# Side-chain replacements in a minibinder against a Sagittula lipocalin-like protein

The starting design is a 66-residue minibinder modelled against a lipocalin-like domain-containing protein from Sagittula. All structures and effects on binding described here are computed, and none has been measured.

Target sequence: MLAACSVAPKAPLSPVPVRNPTTAVASQVNADPARVQGQWVVVQSSKAVAGTPVRIGNGALQIGSDAQAFVARGQGRFASGDTEVWVHWLDDDDRTVAMGTPDGAWFAILDRTGRPGERLNAARDILGWYGYDLSRVMK

Starting design: SEELEREMPFWRNRIPASFYLKGKKIRKEILKELKSIEKEAEETGDVEEFKKKMEELIEYYKEKLQ

Predicted structure:
Amino acid sequence: MLAACSVAPKAPLSPVPVRNPTTAVASQVNADPARVQGQWVVVQSSKAVAGTPVRIGNGALQIGSDAQAFVARGQGRFASGDTEVWVHWLDDDDRTVAMGTPDGAWFAILDRTGRPGERLNAARDILGWYGYDLSRVMK
Amino acid sequence: SEELEREMPFWRNRIPASFYLKGKKIRKEILKELKSIEKEAEETGDVEEFKKKMEELIEYYKEKLQ
């Protein structure tokens, strides 16, 4: 169907950030770039539906067809476009990763198989503790 | 304080990632204790007491979860 015309004189409101900016936040210091390389599947994210393939490597983060820079800054932090993506939790087997942008643009929980089991509950609880709004997961 | 704001994130990082996979009860206990320690530190501004309590939390669970 045709897209609805918007009323031109009024700009839309800025996107509501997915993280409470007054909440203290940290990255997982030992989430080295090698540990996050390779293929992942979105389990829950504010910007992509579950099942979306993800690839991290060669200085890039590709979520579905959307690719952007993903340049290590150390301490589990990565420069990515106009924002910075922090790994907030990476399990010891590099199976499930919770990441997000402290500026509140997006978050994601990724898993190597898409079936994280109890790792999903840990990832959600940790992102919630860092101020991310888990009700913002895309359906 | 400025020092407290710098120290809180780094001390959260010192908790081993595997601690959060030792069961829902253990994970919730850890997160509850972190919230309590951080709230007390924000109210008092006592950075050294915050560091001490974080180290004790980590050592407690390190021994409990061996």

The binder's first helix lies along the target loop from Ala24 to Val29 and reaches the target's Trp89 and Asp92. From the following binder loop, Tyr20 and Leu21 touch the target's Ile126, Trp89 and Arg119. The second helix sets Arg27 and Lys28 against target carboxylates, while Leu31, Leu34, Lys35 and Glu38 gather around the target's Trp129.

Each variant is compared with its parent, the best design up to that point. Headings name binder residues.

## Valine in place of Pro9, leucine in place of Arg27

This variant is predicted to be deleterious and has no reliable bound model. In the parent, Pro9 rests on the target's Ala26, and Arg27 forms salt bridges with the target's Glu118 and Asp125. Uncharged leucine cannot pair with those carboxylates, a plausible cost.

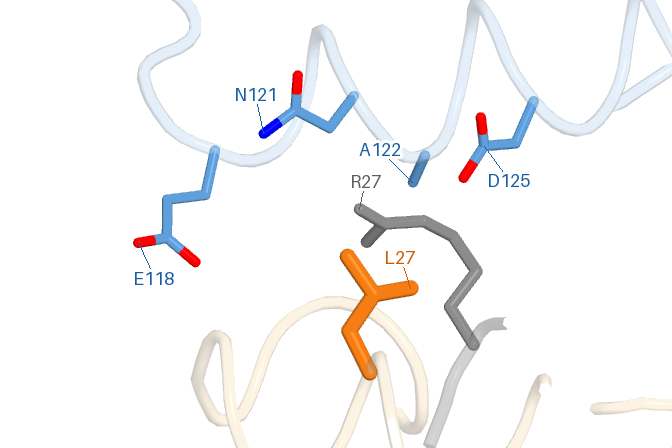
Leucine (orange) in place of Arg27 (gray), with target residues Glu118, Asn121, Ala122 and Asp125 in blue. Dashes in these pictures mark polar contacts in a single prediction; the discussion ignores those that don't recur across predictions.

## Glutamine in place of Asn13, lysine in place of Glu38

The predicted effect is deleterious, and the binder's placement becomes uncertain. Asn13 hydrogen-bonds to the backbone of the target's Val29, a geometry that the longer glutamine may miss. The charge reversal at position 38, beside the target's Trp129, could also contribute.

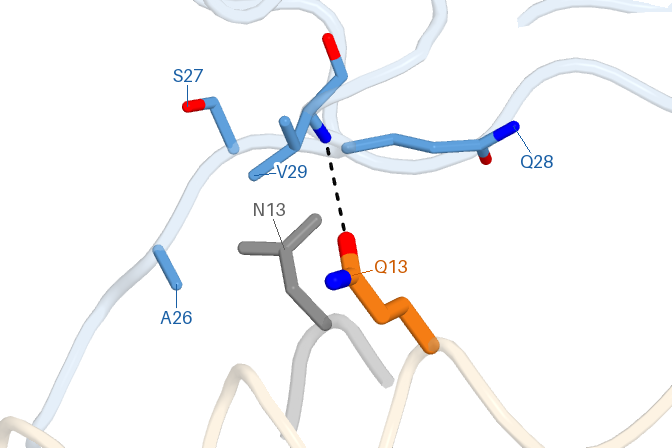
Glutamine in place of Asn13, beside target residues Ala26 to Val29.

## Serine in place of Ala17, isoleucine in place of Leu31

Together these replacements are predicted to be strongly beneficial, and the variant becomes the parent. Ala17 offers only a backbone hydrogen bond to the target's Trp89. Ser17 instead packs against the target's Trp89 and Asp91 and hydrogen-bonds with both the side chain and backbone of its Asp92, as suits a small hydroxyl-bearing residue. Ile31 keeps leucine's contact with the target's Trp129 but leaves its Asp125. The new polar contacts may explain the gain, although neither replacement is tested alone.

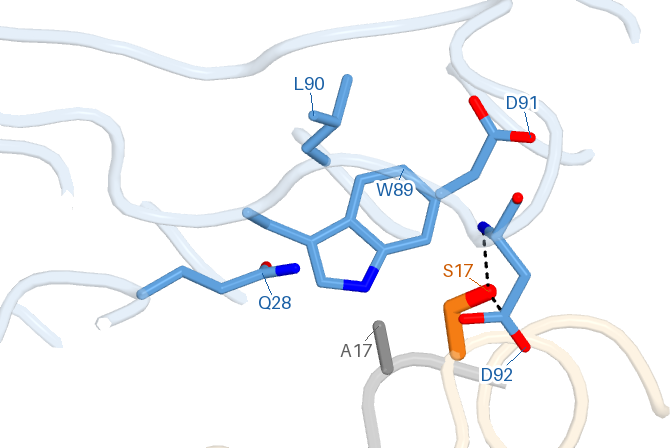
Serine in place of Ala17, with target residues Gln28 and Trp89 to Asp92.

## Phenylalanine in place of Trp11, glycine in place of Leu21

This pair is predicted to be deleterious. Neither aromatic residue at position 11 makes a stable target contact. Leu21, however, packs against the target's Trp89, Glu118 and Arg119, whereas glycine only grazes that tryptophan. The binder's Asn13 also loses its hold on the target's Gln28 and Val29.

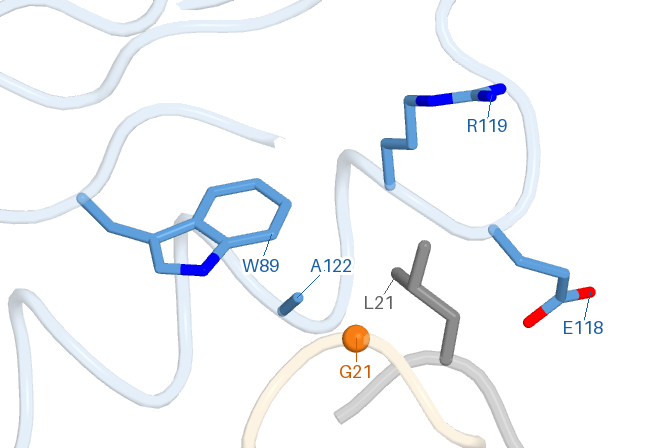
Glycine in place of Leu21, near the target's Trp89, Glu118, Arg119 and Ala122.

## Alanine in place of Pro16, glycine in place of Leu21

A strongly deleterious effect is predicted. Pro16 hardly reaches the target's Asp92, while Ala16 packs on the target's Ile126 and makes a backbone hydrogen bond to its Trp89. Against these gains, Leu21's packing disappears and the binder's Arg12 leaves the target's Tyr130. The contacts do not clearly explain the size of the penalty.

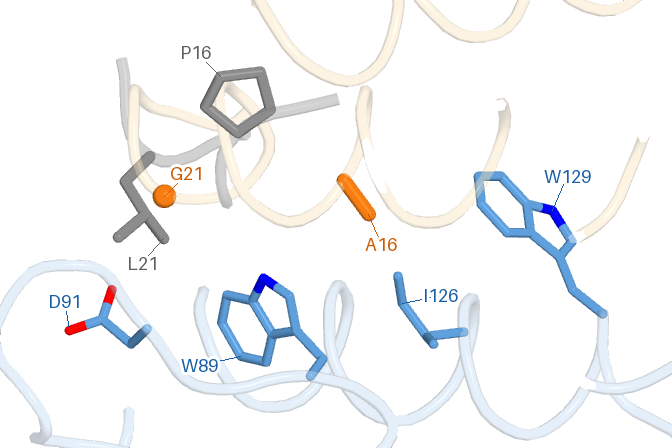
Alanine in place of Pro16 and glycine in place of Leu21, with the parent laid onto the new pose near the target's Trp89, Asp91, Ile126 and Trp129.

## Glycine in place of Leu21, alanine in place of Ser36

The variant is predicted to be deleterious. Position 36 has no lasting target contact with either residue, and Gly21 again merely brushes the target's Trp89. The pattern matches the variant carrying Phe11, suggesting that the missing leucine side chain is their shared liability.

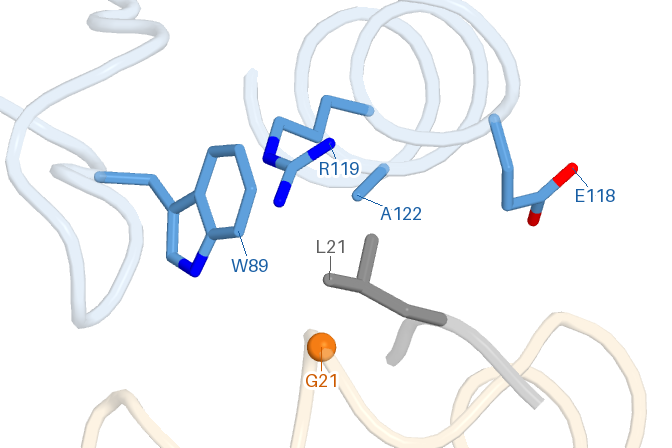
Glycine in place of Leu21, facing the target's Trp89, Glu118, Arg119 and Ala122.

## Methionine in place of Asn13, alanine in place of Tyr20

These replacements are predicted to be strongly deleterious, leaving no dependable pose. Methionine lacks the amide with which Asn13 binds the target backbone at Ser27 and Val29. Alanine removes the ring that covers the target's Ile126.

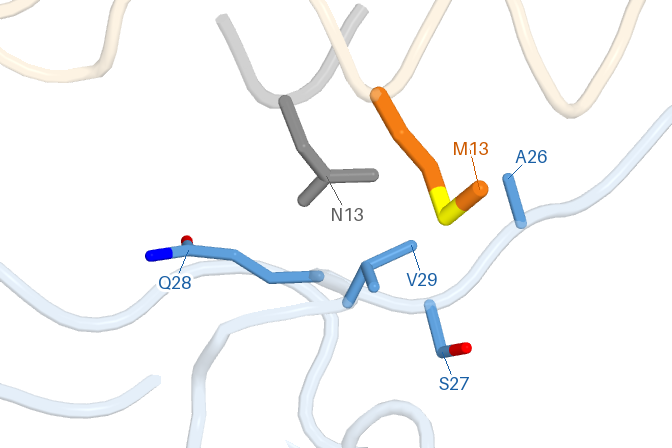
Methionine in place of Asn13, alongside target residues Ala26 to Val29.

## Glycine in place of Ser17, asparagine in place of Ile31

The prediction is strongly deleterious, with the binding mode unresolved. Glycine gives up the hydroxyl next to the target's Asp92 and may loosen the helix. Asparagine puts a polar amide where isoleucine meets the ring of the target's Trp129.

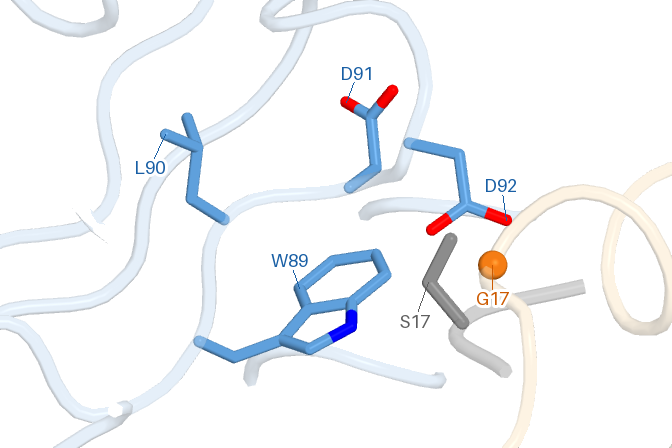
Glycine in place of Ser17, beside target residues Trp89 to Asp92.

## Valine in place of Asn13, tyrosine in place of Pro16

This combination is predicted to be strongly deleterious and cannot be placed with confidence. Valine's side chain cannot reproduce Asn13's hydrogen bonds to the target loop. Tyrosine may be too large for a position where proline makes little contact.

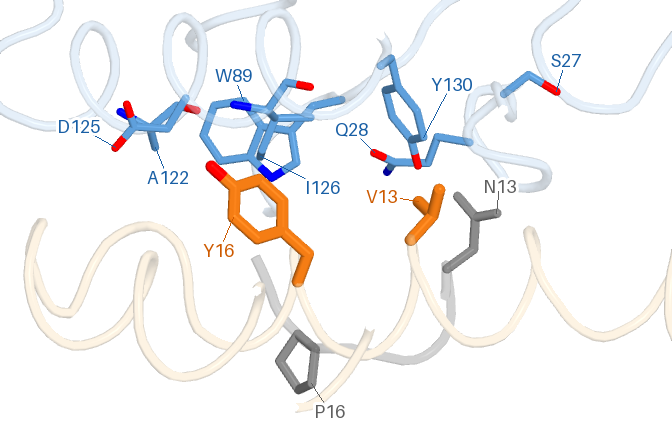
Valine in place of Asn13 and tyrosine in place of Pro16, laid onto the parent's pose near the target's Ser27, Gln28, Trp89 and Ile126.

## Arginine in place of Asn13, leucine in place of Ile31

The pair is predicted to be strongly deleterious, and no convincing complex emerges. Leucine restores the starting residue beside the target's Trp129. Arginine can donate hydrogen bonds, but may be too long to meet the target backbone as Asn13 does.

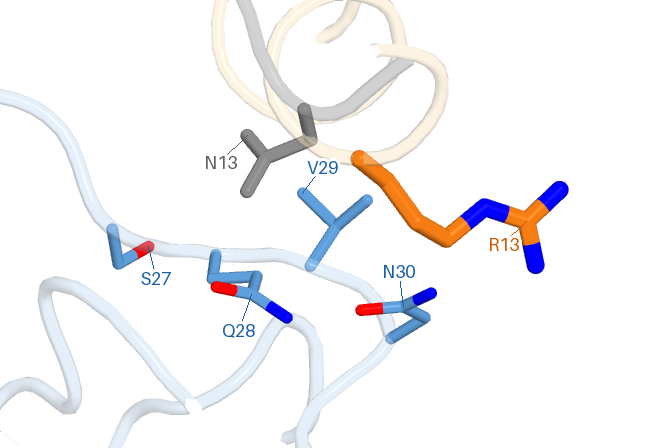
Arginine in place of Asn13, next to target residues Ser27 to Asn30.

## Tyrosine in place of Ser17, aspartate in place of Lys35

Here the predicted effect is strongly deleterious, with an uncertain pose. Tyrosine keeps a hydroxyl but probably crowds serine's site by the target's Trp89 and Asp92. Aspartate lacks the long aliphatic stem that Lys35 can lay against the target's Trp129.

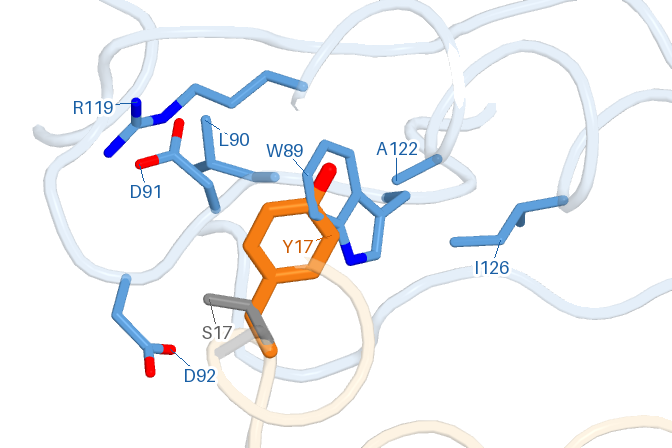
Tyrosine in place of Ser17, laid onto the parent's pose near target residues Trp89 to Asp92, Arg119 and Ile126.

## Isoleucine in place of Arg27, leucine in place of Lys35

This variant is predicted to be strongly deleterious and lacks a trustworthy placement. Both replacements remove positive charge. Leucine might still pack on the target's Trp129, but isoleucine cannot form Arg27's salt bridges with the target's Glu118 and Asp125.

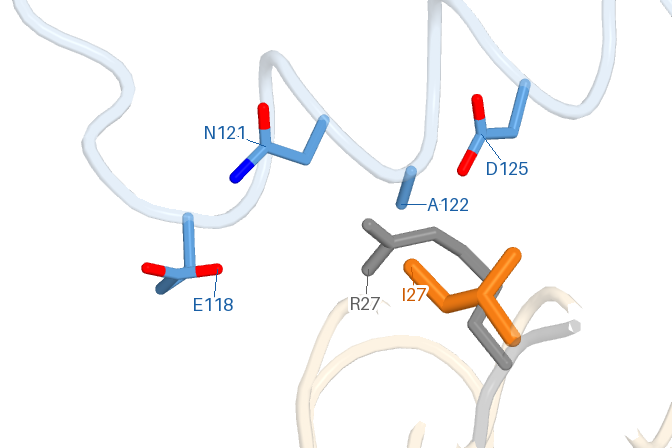
Isoleucine in place of Arg27, with the target's Glu118, Asn121, Ala122 and Asp125.

## Aspartate in place of Phe10, aspartate in place of Arg27

The two aspartates are predicted to be strongly deleterious, with no well-defined complex. The first removes a nonpolar contact with the target's Val29. The second brings negative charge toward the target's Glu118 and Asp125, probably turning attraction into repulsion.

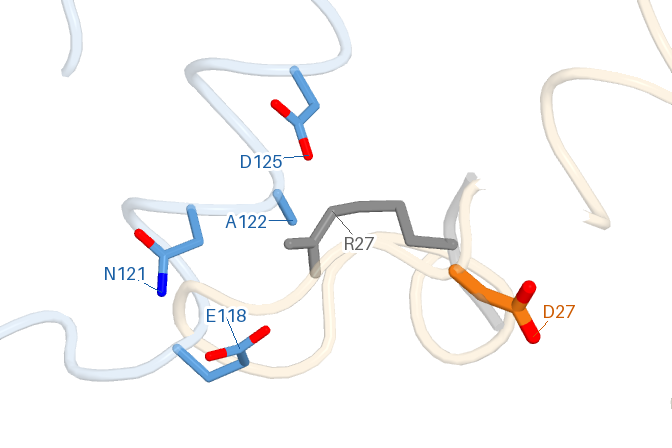
Aspartate in place of Arg27, laid onto the parent's pose by the target's Glu118, Asn121, Ala122 and Asp125.

## Lysine in place of Pro16, tryptophan in place of Ser17

A strongly deleterious outcome is predicted, and the pose is unreliable. Two large side chains replace compact neighbors near the target's Asp92. Crowding and the loss of serine's hydroxyl are both plausible causes.

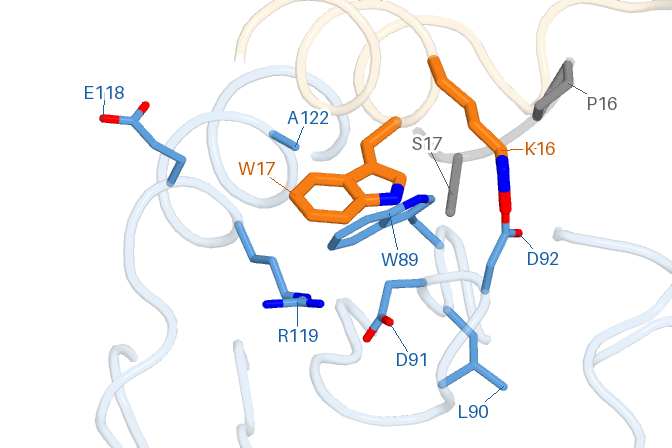
Lysine in place of Pro16 and tryptophan in place of Ser17, near target residues Trp89 to Asp92, Glu118 and Arg119.

## Glycine in place of Leu21, asparagine in place of Arg27

These changes are predicted to be strongly deleterious, leaving the binder's position in doubt. Both parent residues contact the target's Glu118. Glycine removes the packing there, and short, neutral asparagine cannot supply the salt bridge.

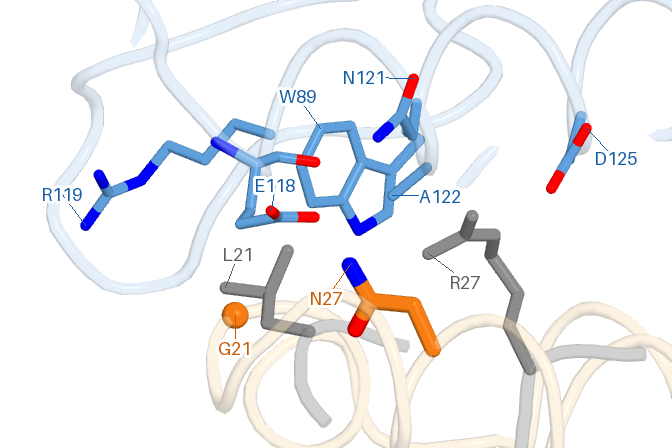
Glycine in place of Leu21 and asparagine in place of Arg27, near the target's Trp89, Glu118, Arg119 and Asp125.

## Asparagine in place of Ser17, glycine in place of Leu21

The variant is predicted to be strongly deleterious and yields no credible pose. Ser17 and Leu21 both lean on the target's Trp89. Earlier variants with Gly21 and Ser17 retain a pose, so asparagine, though polar, may fit serine's site poorly.

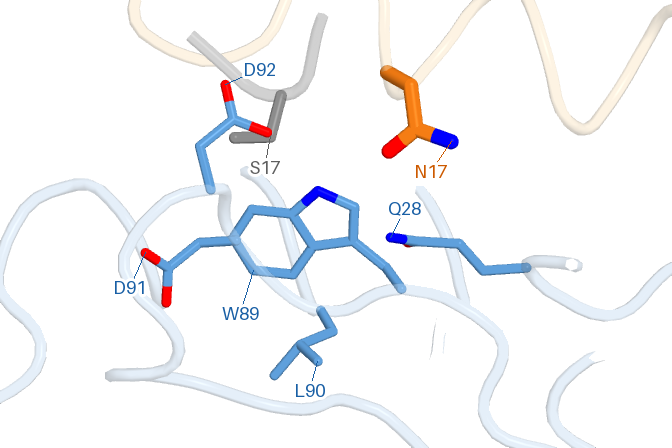
Asparagine in place of Ser17, with target residues Gln28 and Trp89 to Asp92.

## Tryptophan in place of Phe10, lysine in place of Glu38

This pair is predicted to be deleterious. Lys38 packs on the target's Trp129 and hydrogen-bonds to its backbone, improving on glutamate's faint contact. However, the pose shifts and Trp10 loses phenylalanine's contact with the target's Val29. The binder's Arg12 and Leu21 also leave the target's Tyr130 and Trp89, respectively, losses that may outweigh the gains.

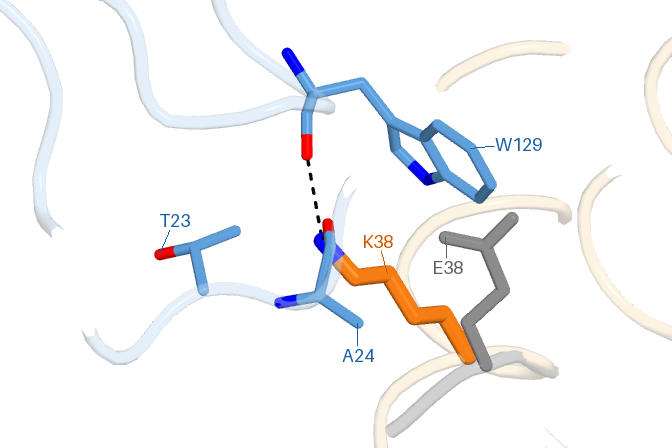
Lysine in place of Glu38, with the parent laid onto the new pose near the target's Thr23, Ala24 and Trp129.

## Alanine in place of Pro16, alanine in place of Leu34

The two alanines are predicted to be strongly beneficial, and this variant becomes the parent. The pose shifts, with Ala16 packing against the target's Ala122 and Ile126, which proline does not engage. Ala34, like leucine, touches the target's Trp129. The binder's Arg12 gains a hydrogen bond to that tryptophan's backbone, and Asn13 trades its bond to the target's Val29 for one to Gln28. Smaller side chains may let the helices settle more closely. Ala16 fares poorly alongside Gly21, however, so its value may depend on context, and neither alanine can be credited alone.

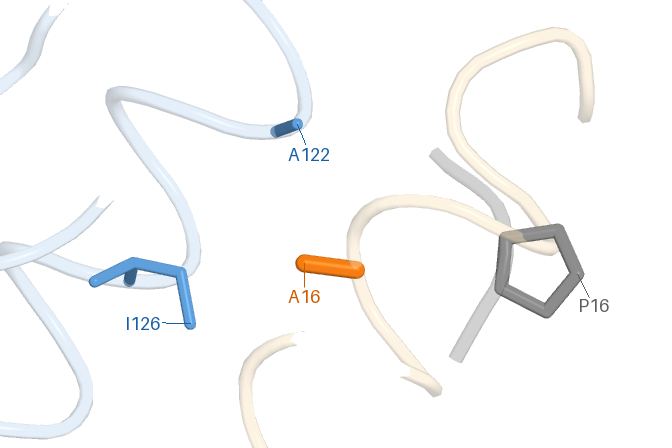
Alanine in place of Pro16, with the parent laid onto the new pose beside the target's Ala122 and Ile126.

## Asparagine in place of Pro9, alanine in place of Arg27

The predicted effect is strongly deleterious, with no reliable bound arrangement. Asparagine puts a polar group where Pro9 meets the target's Ala26. Alanine cannot retain Arg27's salt bridge to the target's Asp125 and probably falls short of its Asn121.

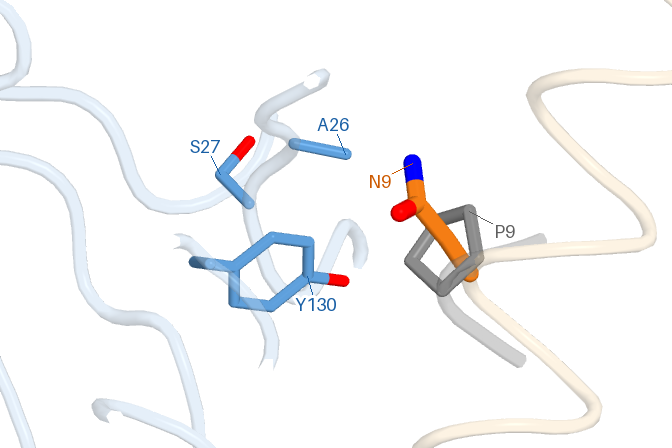
Asparagine in place of Pro9, laid onto the parent's pose near the target's Ala26, Ser27 and Tyr130.

## The final design and the target's preferences

The best design carries Ala16, Ser17, Ile31 and Ala34. It is predicted to bind far better than the starting design, and its interface is modelled with confidence.

Final design: SEELEREMPFWRNRIASSFYLKGKKIRKEIIKEAKSIEKEAEETGDVEEFKKKMEELIEYYKEKLQ

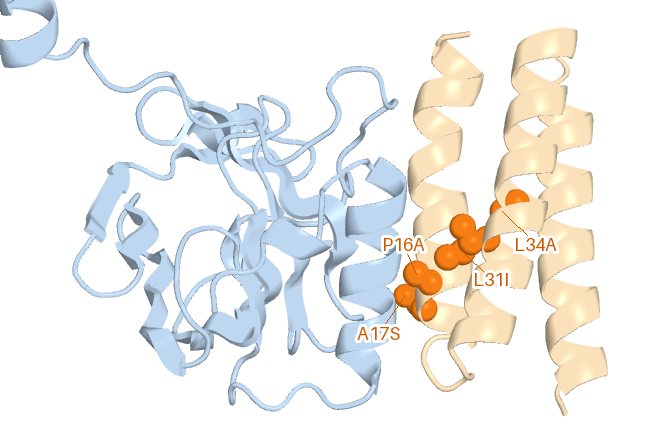
The final complex, with the target pale blue, the binder pale orange and side chains that differ from the start as orange spheres.

Because every variant carries two replacements, preferences at individual positions remain inferences. The predictions favor a largely nonpolar surface around the target's Trp129, supplied by the binder's Ile15, Ile31 and Ala34 and the long side chains of Arg12 and Lys35. Nearby, the binder's Met8 and Pro9 cover the target's Ala24 and Ala26.

They also favor small residues at binder positions 16 and 17: alanine against the target's Ala122 and Ile126, and serine, which in the final pose hydrogen-bonds to the target's Trp89 rather than Asp92. Position 13 appears to need asparagine's short amide, now bonded to the target's Gln28 and the backbone of its His88. The binder loop does best with substantial side chains, Tyr20 and Leu21, near the target's Glu118, and position 27 with arginine facing the target's Asp125.

The predictions disfavor bulk at binder positions 16 and 17, glycine at 21, longer or nonpolar substitutes for Asn13, and neutral or acidic residues at 27.